Q: The target is an HTH merR-type domain-containing protein from Pseudomonadota, and the binder is a nanobody.

Target sequence: MMYIGELAKLTGASRKAIHHYEALGLIPQPPRKGRYRIYRATDVDLVAMIKCAQSLGFSLKEIAGVTSAAAQTGTLPAEMVLELIERKRQTLRQTIDRALAHDRQLVALQADLRRNAGLCSSAA

Starting nanobody: DVQLVESGGGLVHPGGSLRLSCAASGRTSILNSMGWFRQAPGKDREFVAAIRLSSGSAYYADSVQGRFTISRDNDKNSVYLQMNSLKPEDTAVYYCAASFFFATGGFRGFYNYWGRGTQVTVSS

Predicted complex (target, then binder):
């Protein structure tokens, strides 16, 4: 049993982030003792999982299904996680390919500038 | 794969101390936390302590708070559990466990790698 300050300290999530996760339903609405929300060890584990996924570049929308399944079963749903990873890797690969193409274009421009004093006069 | 090997178990009188070690090998770069669980005869495996490998932040079960200290040596890919003021109810097989993210044992299924365990016996 703990209050939000300890949850935030343990997970590295801000209090604002934790409340946002509650509002989105990524973690369950906590019971209260008086005016204060009471958090459990399972809440720490869920917030830590969410923070880990965000650090790997996943959005909260992308992980909502995995987070809900993990909370219900107490385990990471392997098939869902593998699918998310594969989709993210495909997106990253496309970004890498585009960046390499841009780099090749800049190398060519650089070479043209070094050979030709009037880049703007020769560019289309 | 990750492999975890525990050591340091043994027999001790009530009030005594033991230090458990867990060495991780293999693909250890994917680990974000390590911890200890224990299982007494006739009981379910229960959480003891966990440590975030990046920061050294630790979390303890209420039953061991103030008596046990978890620590890490990232250069040796190892964690340690210093157990002081041991009681007969601490008698159990102690298991090292590891996770991709910081986990407190609220969801035992968030730990993907487990050691074989080391016996700790506290008797008069």
């Amino acid at each position: 049993m703990m209050y939000i300050g300890e949850l935030a300290k343990l997970t590295g999530a801000s209090r604002k982030a934790i409340h946002h996760y509650e509002a989105l339903g990524l973690i369950p609405q906590p019971p209260r003792k008086g005016r204060y929300r009471i958090y459990r060890a399972t809440d720490v584990d869920l917030v830590a999982m969410i923070k880990c996924a965000q650090s790997l570049g996943f959005s909260l929308k992308e992980i909502a299904g995995v987070t809900s399944a993990a909370a219900q079963t107490g385990t990471l749903p392997a098939e869902m996680v593998l699918e998310l990873i594969e989709r993210k890797r495909q997106t990253l690969r496309q970004t890498i390919d585009r960046a390499l193409a841009h780099d090749r274009q800049l190398v060519a421009l650089q070479a043209d500038l070094r050979r030709n004093a009037g880049l703007c006069s020769s560019a289309a | 794969d990750v492999q975890l090997v525990e050591s340091g178990g043994g027999l001790v009188h009530p009030g005594g101390s033991l230090r458990l070690s867990c060495a991780a090998s293999g693909r250890t770069s994917i680990l974000n936390s390590m911890g200890w669980f224990r299982q007494a005869p006739g009981k379910d495996r229960e959480f003891v302590a966990a440590i975030r490998l990046s920061s050294g932040s630790a979390y303890y079960a209420d039953s061991v708070q103030g008596r046990f200290t978890i620590s890490r040596d990232n250069d040796k890919n190892s964690v340690y559990l210093q157990m002081n003021s041991l009681k007969p109810e601490d008698t159990a097989v102690y298991y090292c466990a590891a996770s991709f993210f910081f986990a407190t044992g609220g969801f035992r299924g968030f730990y993907n790698y487990w050691g074989r365990g080391t016996q700790v016996t506290v008797s008069s």

What is the site like?

A: It is mostly helical. The target's acidic D45 lies among nonpolar L10, V44, L46, A48, M49 and C52, beside a loop bearing G74, T75 and L76. The nanobody, numbered sequentially rather than by an antibody scheme, engages it mainly through CDR3. All structures and binding effects here come from structure prediction, so they are plausible estimates rather than measurements.

Q: With that nanobody as the baseline, what does F102Y+A103L+T104G do in CDR3?

A: Predicted affinity falls sharply, and the variant cannot be placed reliably. In the baseline, F102 rests on the target's L10 and V44, A103 grazes D45, and T104 hydrogen-bonds to D45 and the A41 backbone. Glycine removes the threonine hydroxyl, but any of the three substitutions could be responsible.

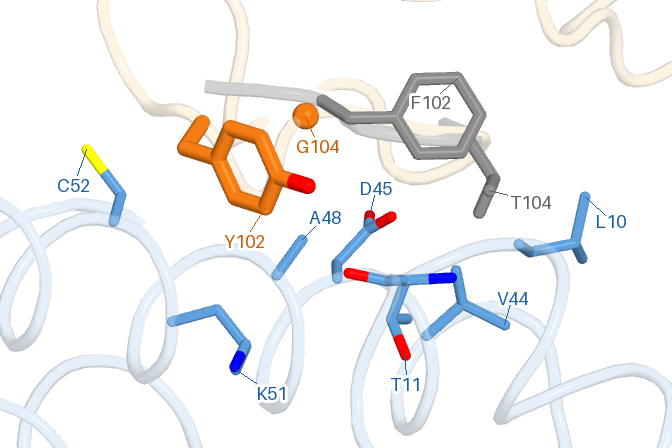
T104G and F102Y are overlaid on the baseline pose near target L10, V44 and D45, with old side chains gray, new ones orange and target residues blue. Dashes in these pictures mark polar contacts in a single prediction; the text counts only contacts that most of the models share.

Q: What about F107K, further along CDR3?

A: It underperforms badly in silico, with no dependable pose. F107 lies against the target's T42, L46, A71 and G74, a largely nonpolar patch that probably cannot accommodate lysine's charge.

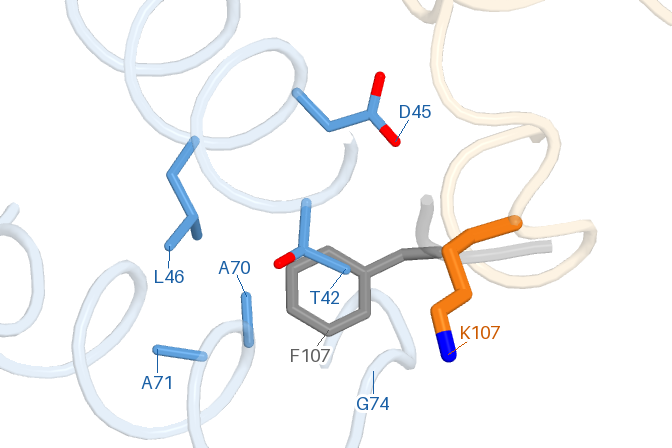
F107K is shown with target T42, L46, A71 and G74.

Q: And A103I?

A: This is a far poorer predicted binder, lacking a credible pose. Alanine only brushes the target's D45, but light contact need not mean spare room: branched isoleucine may crowd the binder's loop.

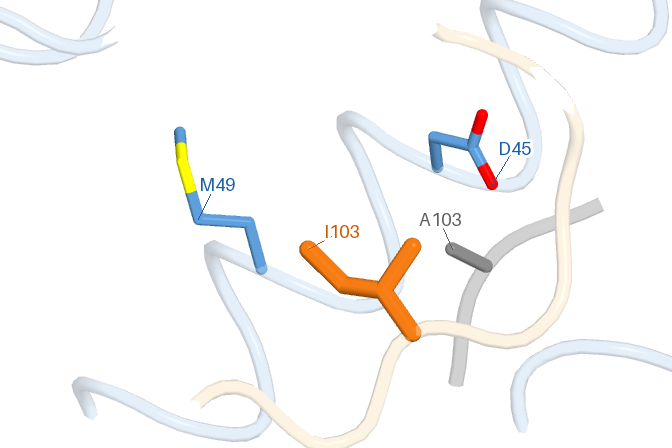
A103I appears beside target D45 and M49.

Q: How does A103W compare?

A: Predicted affinity again falls far below the baseline, and placement is uncertain. A bulky ring fares like the branched chain, suggesting limited space beside the target's D45.

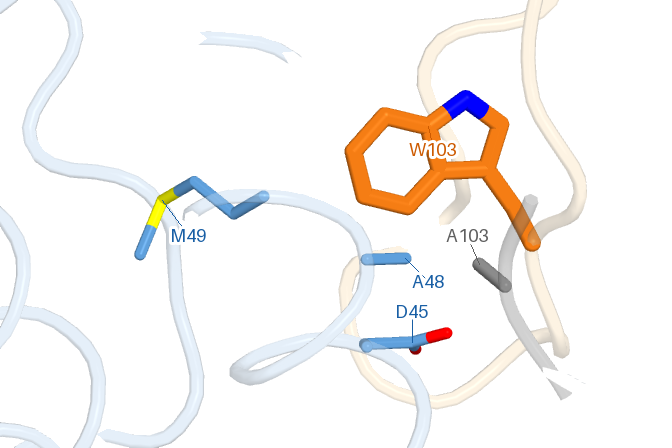
A103W is drawn with target D45, A48 and M49.

Q: What happens with N112I, late in CDR3?

A: It outperforms in silico and becomes the baseline. Both residues merely skim the target's L76, while the binder's F110 gains contact with target L46. The benefit may be indirect, through how the loop settles.

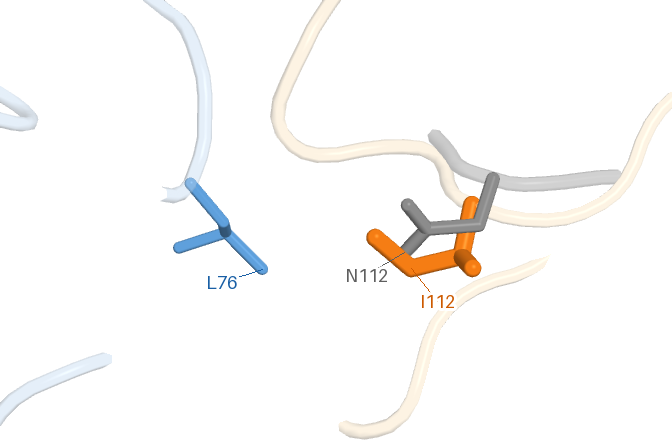
N112I is shown near target L76.

Q: What does F101L do in the same loop?

A: Predicted affinity falls. Phenylalanine spans the target's A48, M49, C52 and L76, whereas leucine misses A48. The binder's F100 and F102 pick up L76 and A48 respectively, but its F110 loses L46. The broad ring seems to fill this nonpolar surface better.

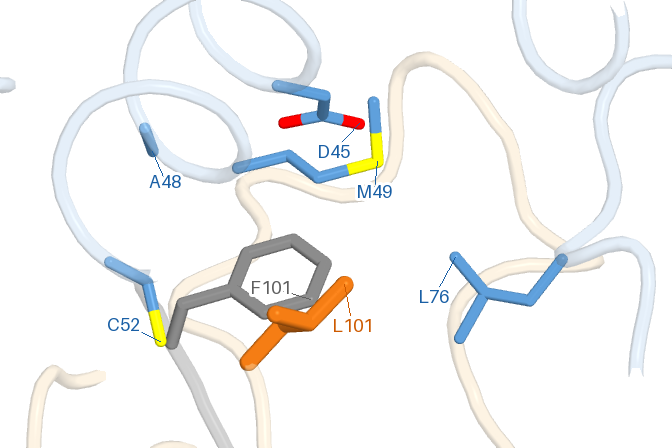
F101L appears with target A48, M49, C52 and L76.

Q: And F101L+G109S+I112P?

A: The variant underperforms heavily in silico and has no trustworthy pose. Besides removing that ring, it alters G109, whose backbone bonds to the target's G74, and replaces I112 near target L76. Serine and proline could restrict the loop, though their effects cannot be separated.

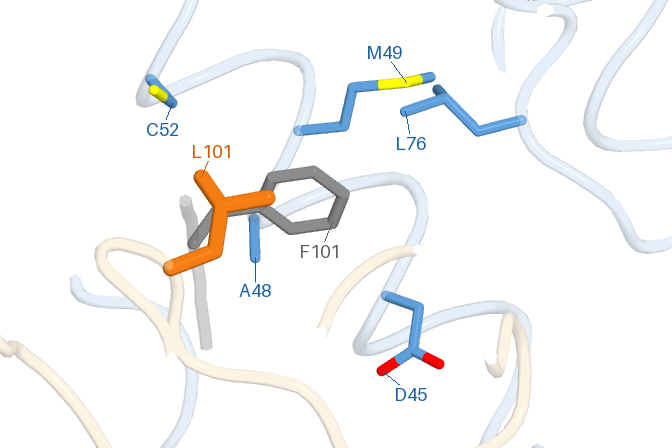
F101L, from this combination, is drawn with target A48, M49, C52 and L76.

Q: What about N32D in CDR1?

A: It is a better predicted binder and is carried forward. Neither residue touches the target consistently. The binder's Y59 regains a contact with target M2 seen in the starting design, but the contacts offer no clear explanation.

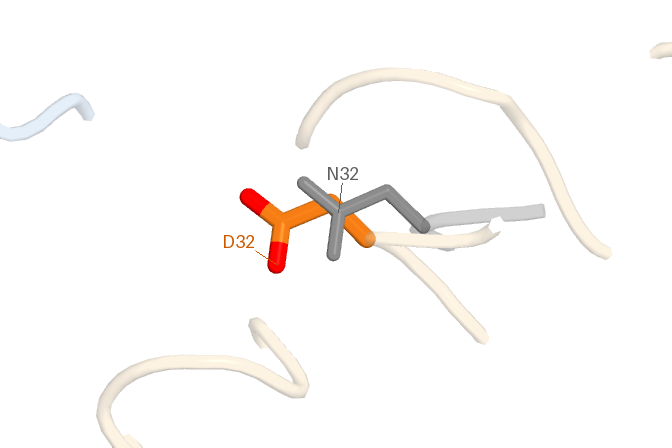
N32D is shown with no target residue close enough to draw.

Q: Back in CDR3, how does F110T fare?

A: Predicted affinity is essentially unchanged, so the baseline stays. F110 covers the target's D45, M49, A70 and G74 through L76, while threonine only grazes D45. Apparently in compensation, the binder's F107 reaches A70 and its R108 forms backbone hydrogen bonds with G74 and L76, as G109 releases G74.

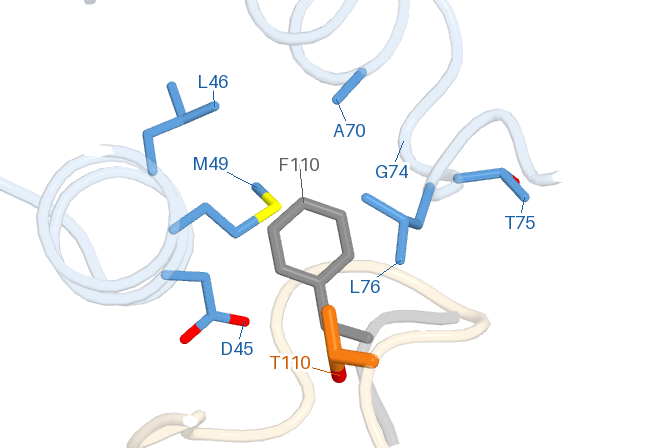
F110T appears with target D45, M49, A70 and G74 through L76.

Q: And F107L?

A: It performs about level in silico and is not kept. Leucine loses the target's A71 but retains T42, D45, L46 and G74, including the backbone bond to D45. The binder's R108 again takes over the G74 bond. A medium-sized nonpolar side chain seems sufficient here.

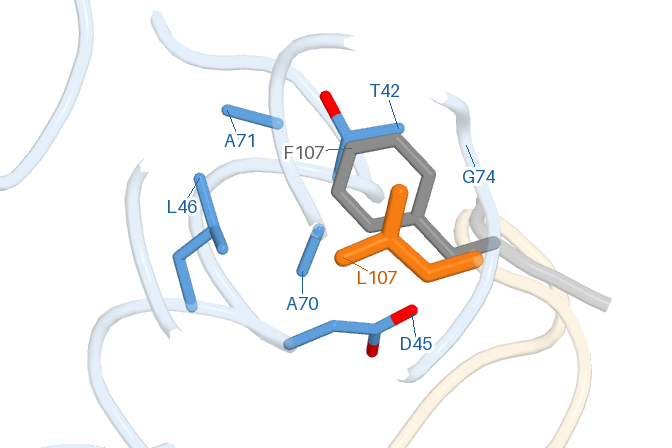
F107L is drawn with target T42, D45, L46, A71 and G74.

Q: What does F100I+F107L+F110T give?

A: Predicted affinity rises, and all three enter the baseline. I100 presses against the target's C52, which F100 hardly reaches. L107 trades target A71 for A70, and T110 gives up most of the ring's contacts. The backbones of binder G105 and R108 gain bonds to D45 and G74 respectively. F107L and F110T are each neutral alone, but F100I is never isolated, so credit goes to the combination.

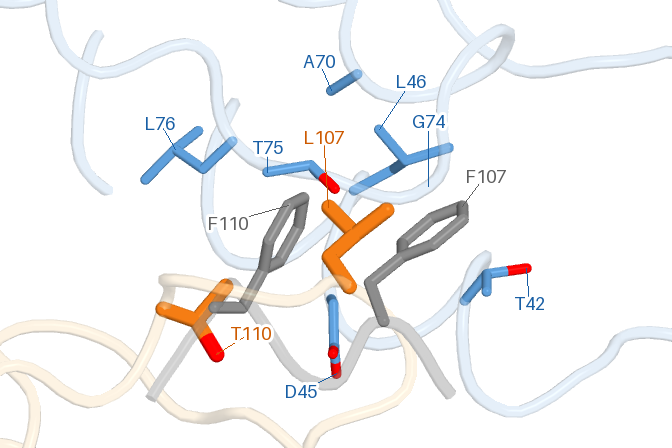
F107L and F110T are shown with target T42, D45, L46, A70 and G74 through L76.

Q: How about G105Q in that loop?

A: It is a poorer predicted binder. Glycine's backbone bond to the target's D45 disappears, and glutamine makes only glancing contact. The binder's G106 gains a bond to T42, but its Y59 leaves M2 and L10. Glycine's flexibility probably helps this turn face D45.

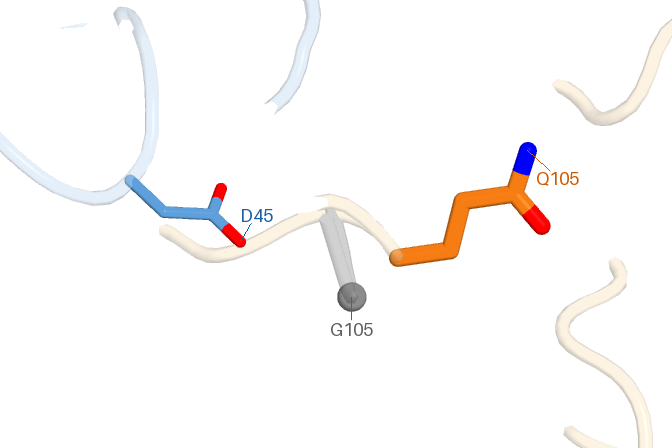
G105Q appears beside target D45.

Q: What follows from R52G+I100L+F101L, across CDR2 and CDR3?

A: Predicted affinity falls steeply. Glycine loses R52's faint contacts with target K9 through G12, and neither leucine sits snugly on target C52 as its predecessor does. Uncovering C52 may matter, although R52G could also contribute.

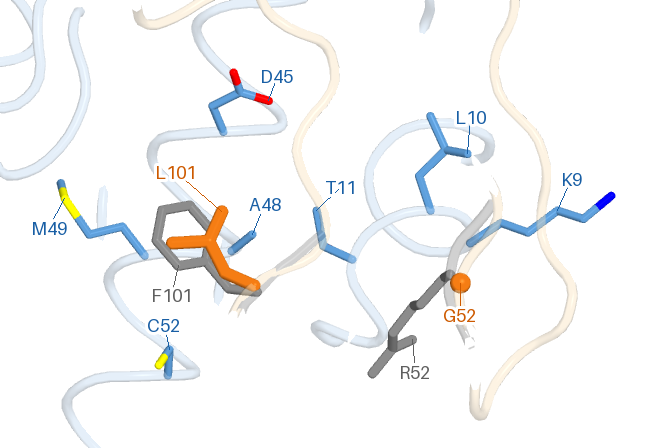
F101L and R52G are drawn with target K9 through T11, A48, M49 and C52.

Q: And S57T+G106L+L107A, in those same loops?

A: It underperforms severely in silico, with no reliable placement. In the baseline, S57 touches the target's L10, G106 bonds to D45 through its backbone, and L107 covers the patch around L46. A crowded turn and lost nonpolar contact are both plausible causes.

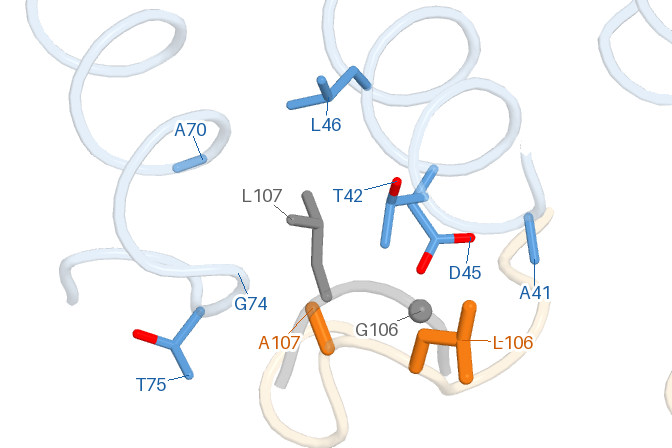
L107A and G106L appear with target T42, D45, L46, A70 and G74.

Q: What does T104H do in CDR3?

A: It makes a much poorer predicted binder. Histidine keeps the backbone bond to the target's D45 and touches L10 and V44, but loses threonine's side-chain bonds to D45 and the A41 backbone. The binder's S57 and F102 also leave L10. A small hydroxyl side chain appears to fit where the larger ring cannot.

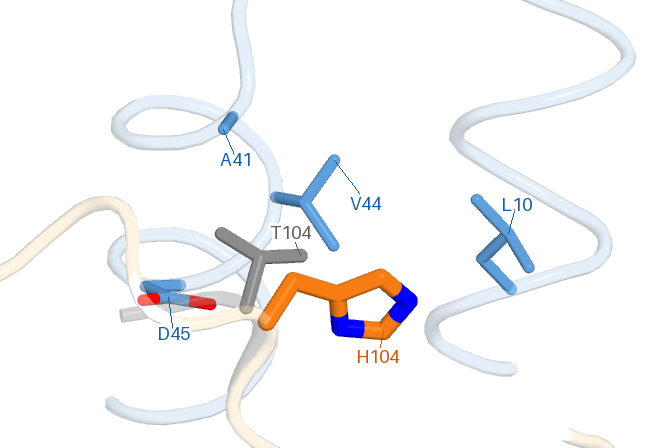
T104H is shown with target L10, A41, V44 and D45.

Q: And next door, A103P?

A: Predicted affinity falls. Proline brushes the target's D45 just as alanine does, but the binder's F102 loses L10 and V44, even as its T110 gains L76. Proline's rigid backbone may turn the neighbouring ring away.

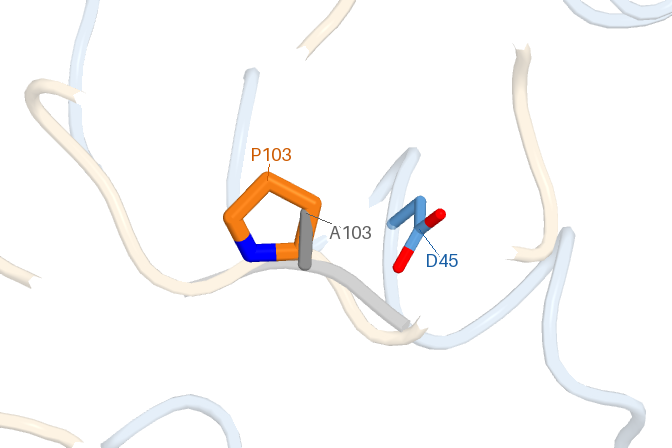
A103P is drawn beside target D45.

Q: What about F101Y?

A: It underperforms by a wide margin in silico. The pose shifts, and tyrosine holds none of phenylalanine's contacts with target A48, M49 and C52. The binder's G105 also loses D45, and its L107 loses L46. Burying a hydroxyl on this nonpolar surface is probably costly.

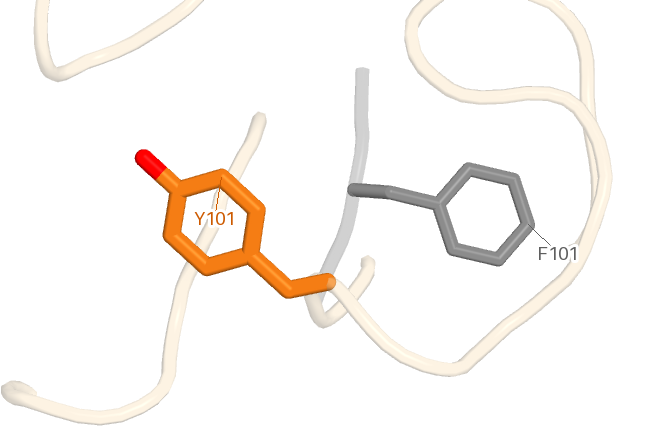
F101Y is shown with the baseline overlaid on the variant's pose and no target residue close enough to draw.

Q: Which design is best overall?

A: The one carrying N32D+F100I+F107L+F110T+N112I. It is a far better predicted binder than the start, with a confidently modelled interface.

Its sequence: DVQLVESGGGLVHPGGSLRLSCAASGRTSILDSMGWFRQAPGKDREFVAAIRLSSGSAYYADSVQGRFTISRDNDKNSVYLQMNSLKPEDTAVYYCAASIFFATGGLRGTYIYWGRGTQVTVSS

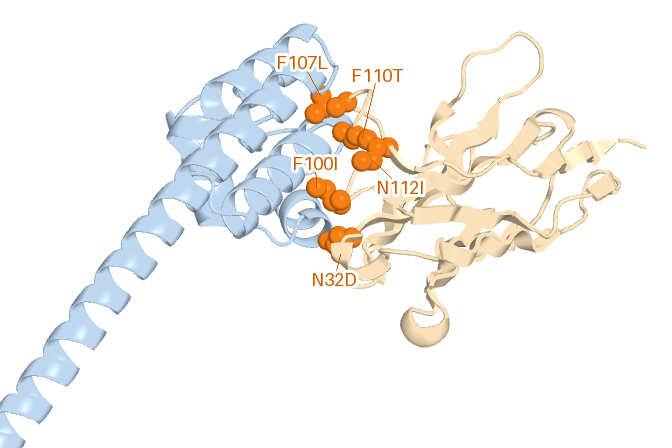
The final complex has the target in pale blue and the binder in pale orange, with side chains that differ from the start as orange spheres.

Q: So what does this target want from a binder?

A: The predictions favor a CDR3 that surrounds the target's D45 with hydrogen bonds, from the T104 hydroxyl and the backbone of residues 104 through 107. Small A103 and flexible G105 and G106 appear to permit that shape.

Nonpolar side chains flank this core: I100 on target C52, F101 on A48, M49 and C52, F102 on L10 and V44, and leucine or phenylalanine at 107 around L46. The binder's R108 backbone pairs with target G74 and L76, while S57 and Y59 of CDR2 cover L10. Position 110 needs no ring, and D32 and I112 are favored despite little direct contact.

The predictions disfavor leucine or tyrosine at 101, bulk or proline at 103, histidine at 104, glutamine at 105 and lysine at 107.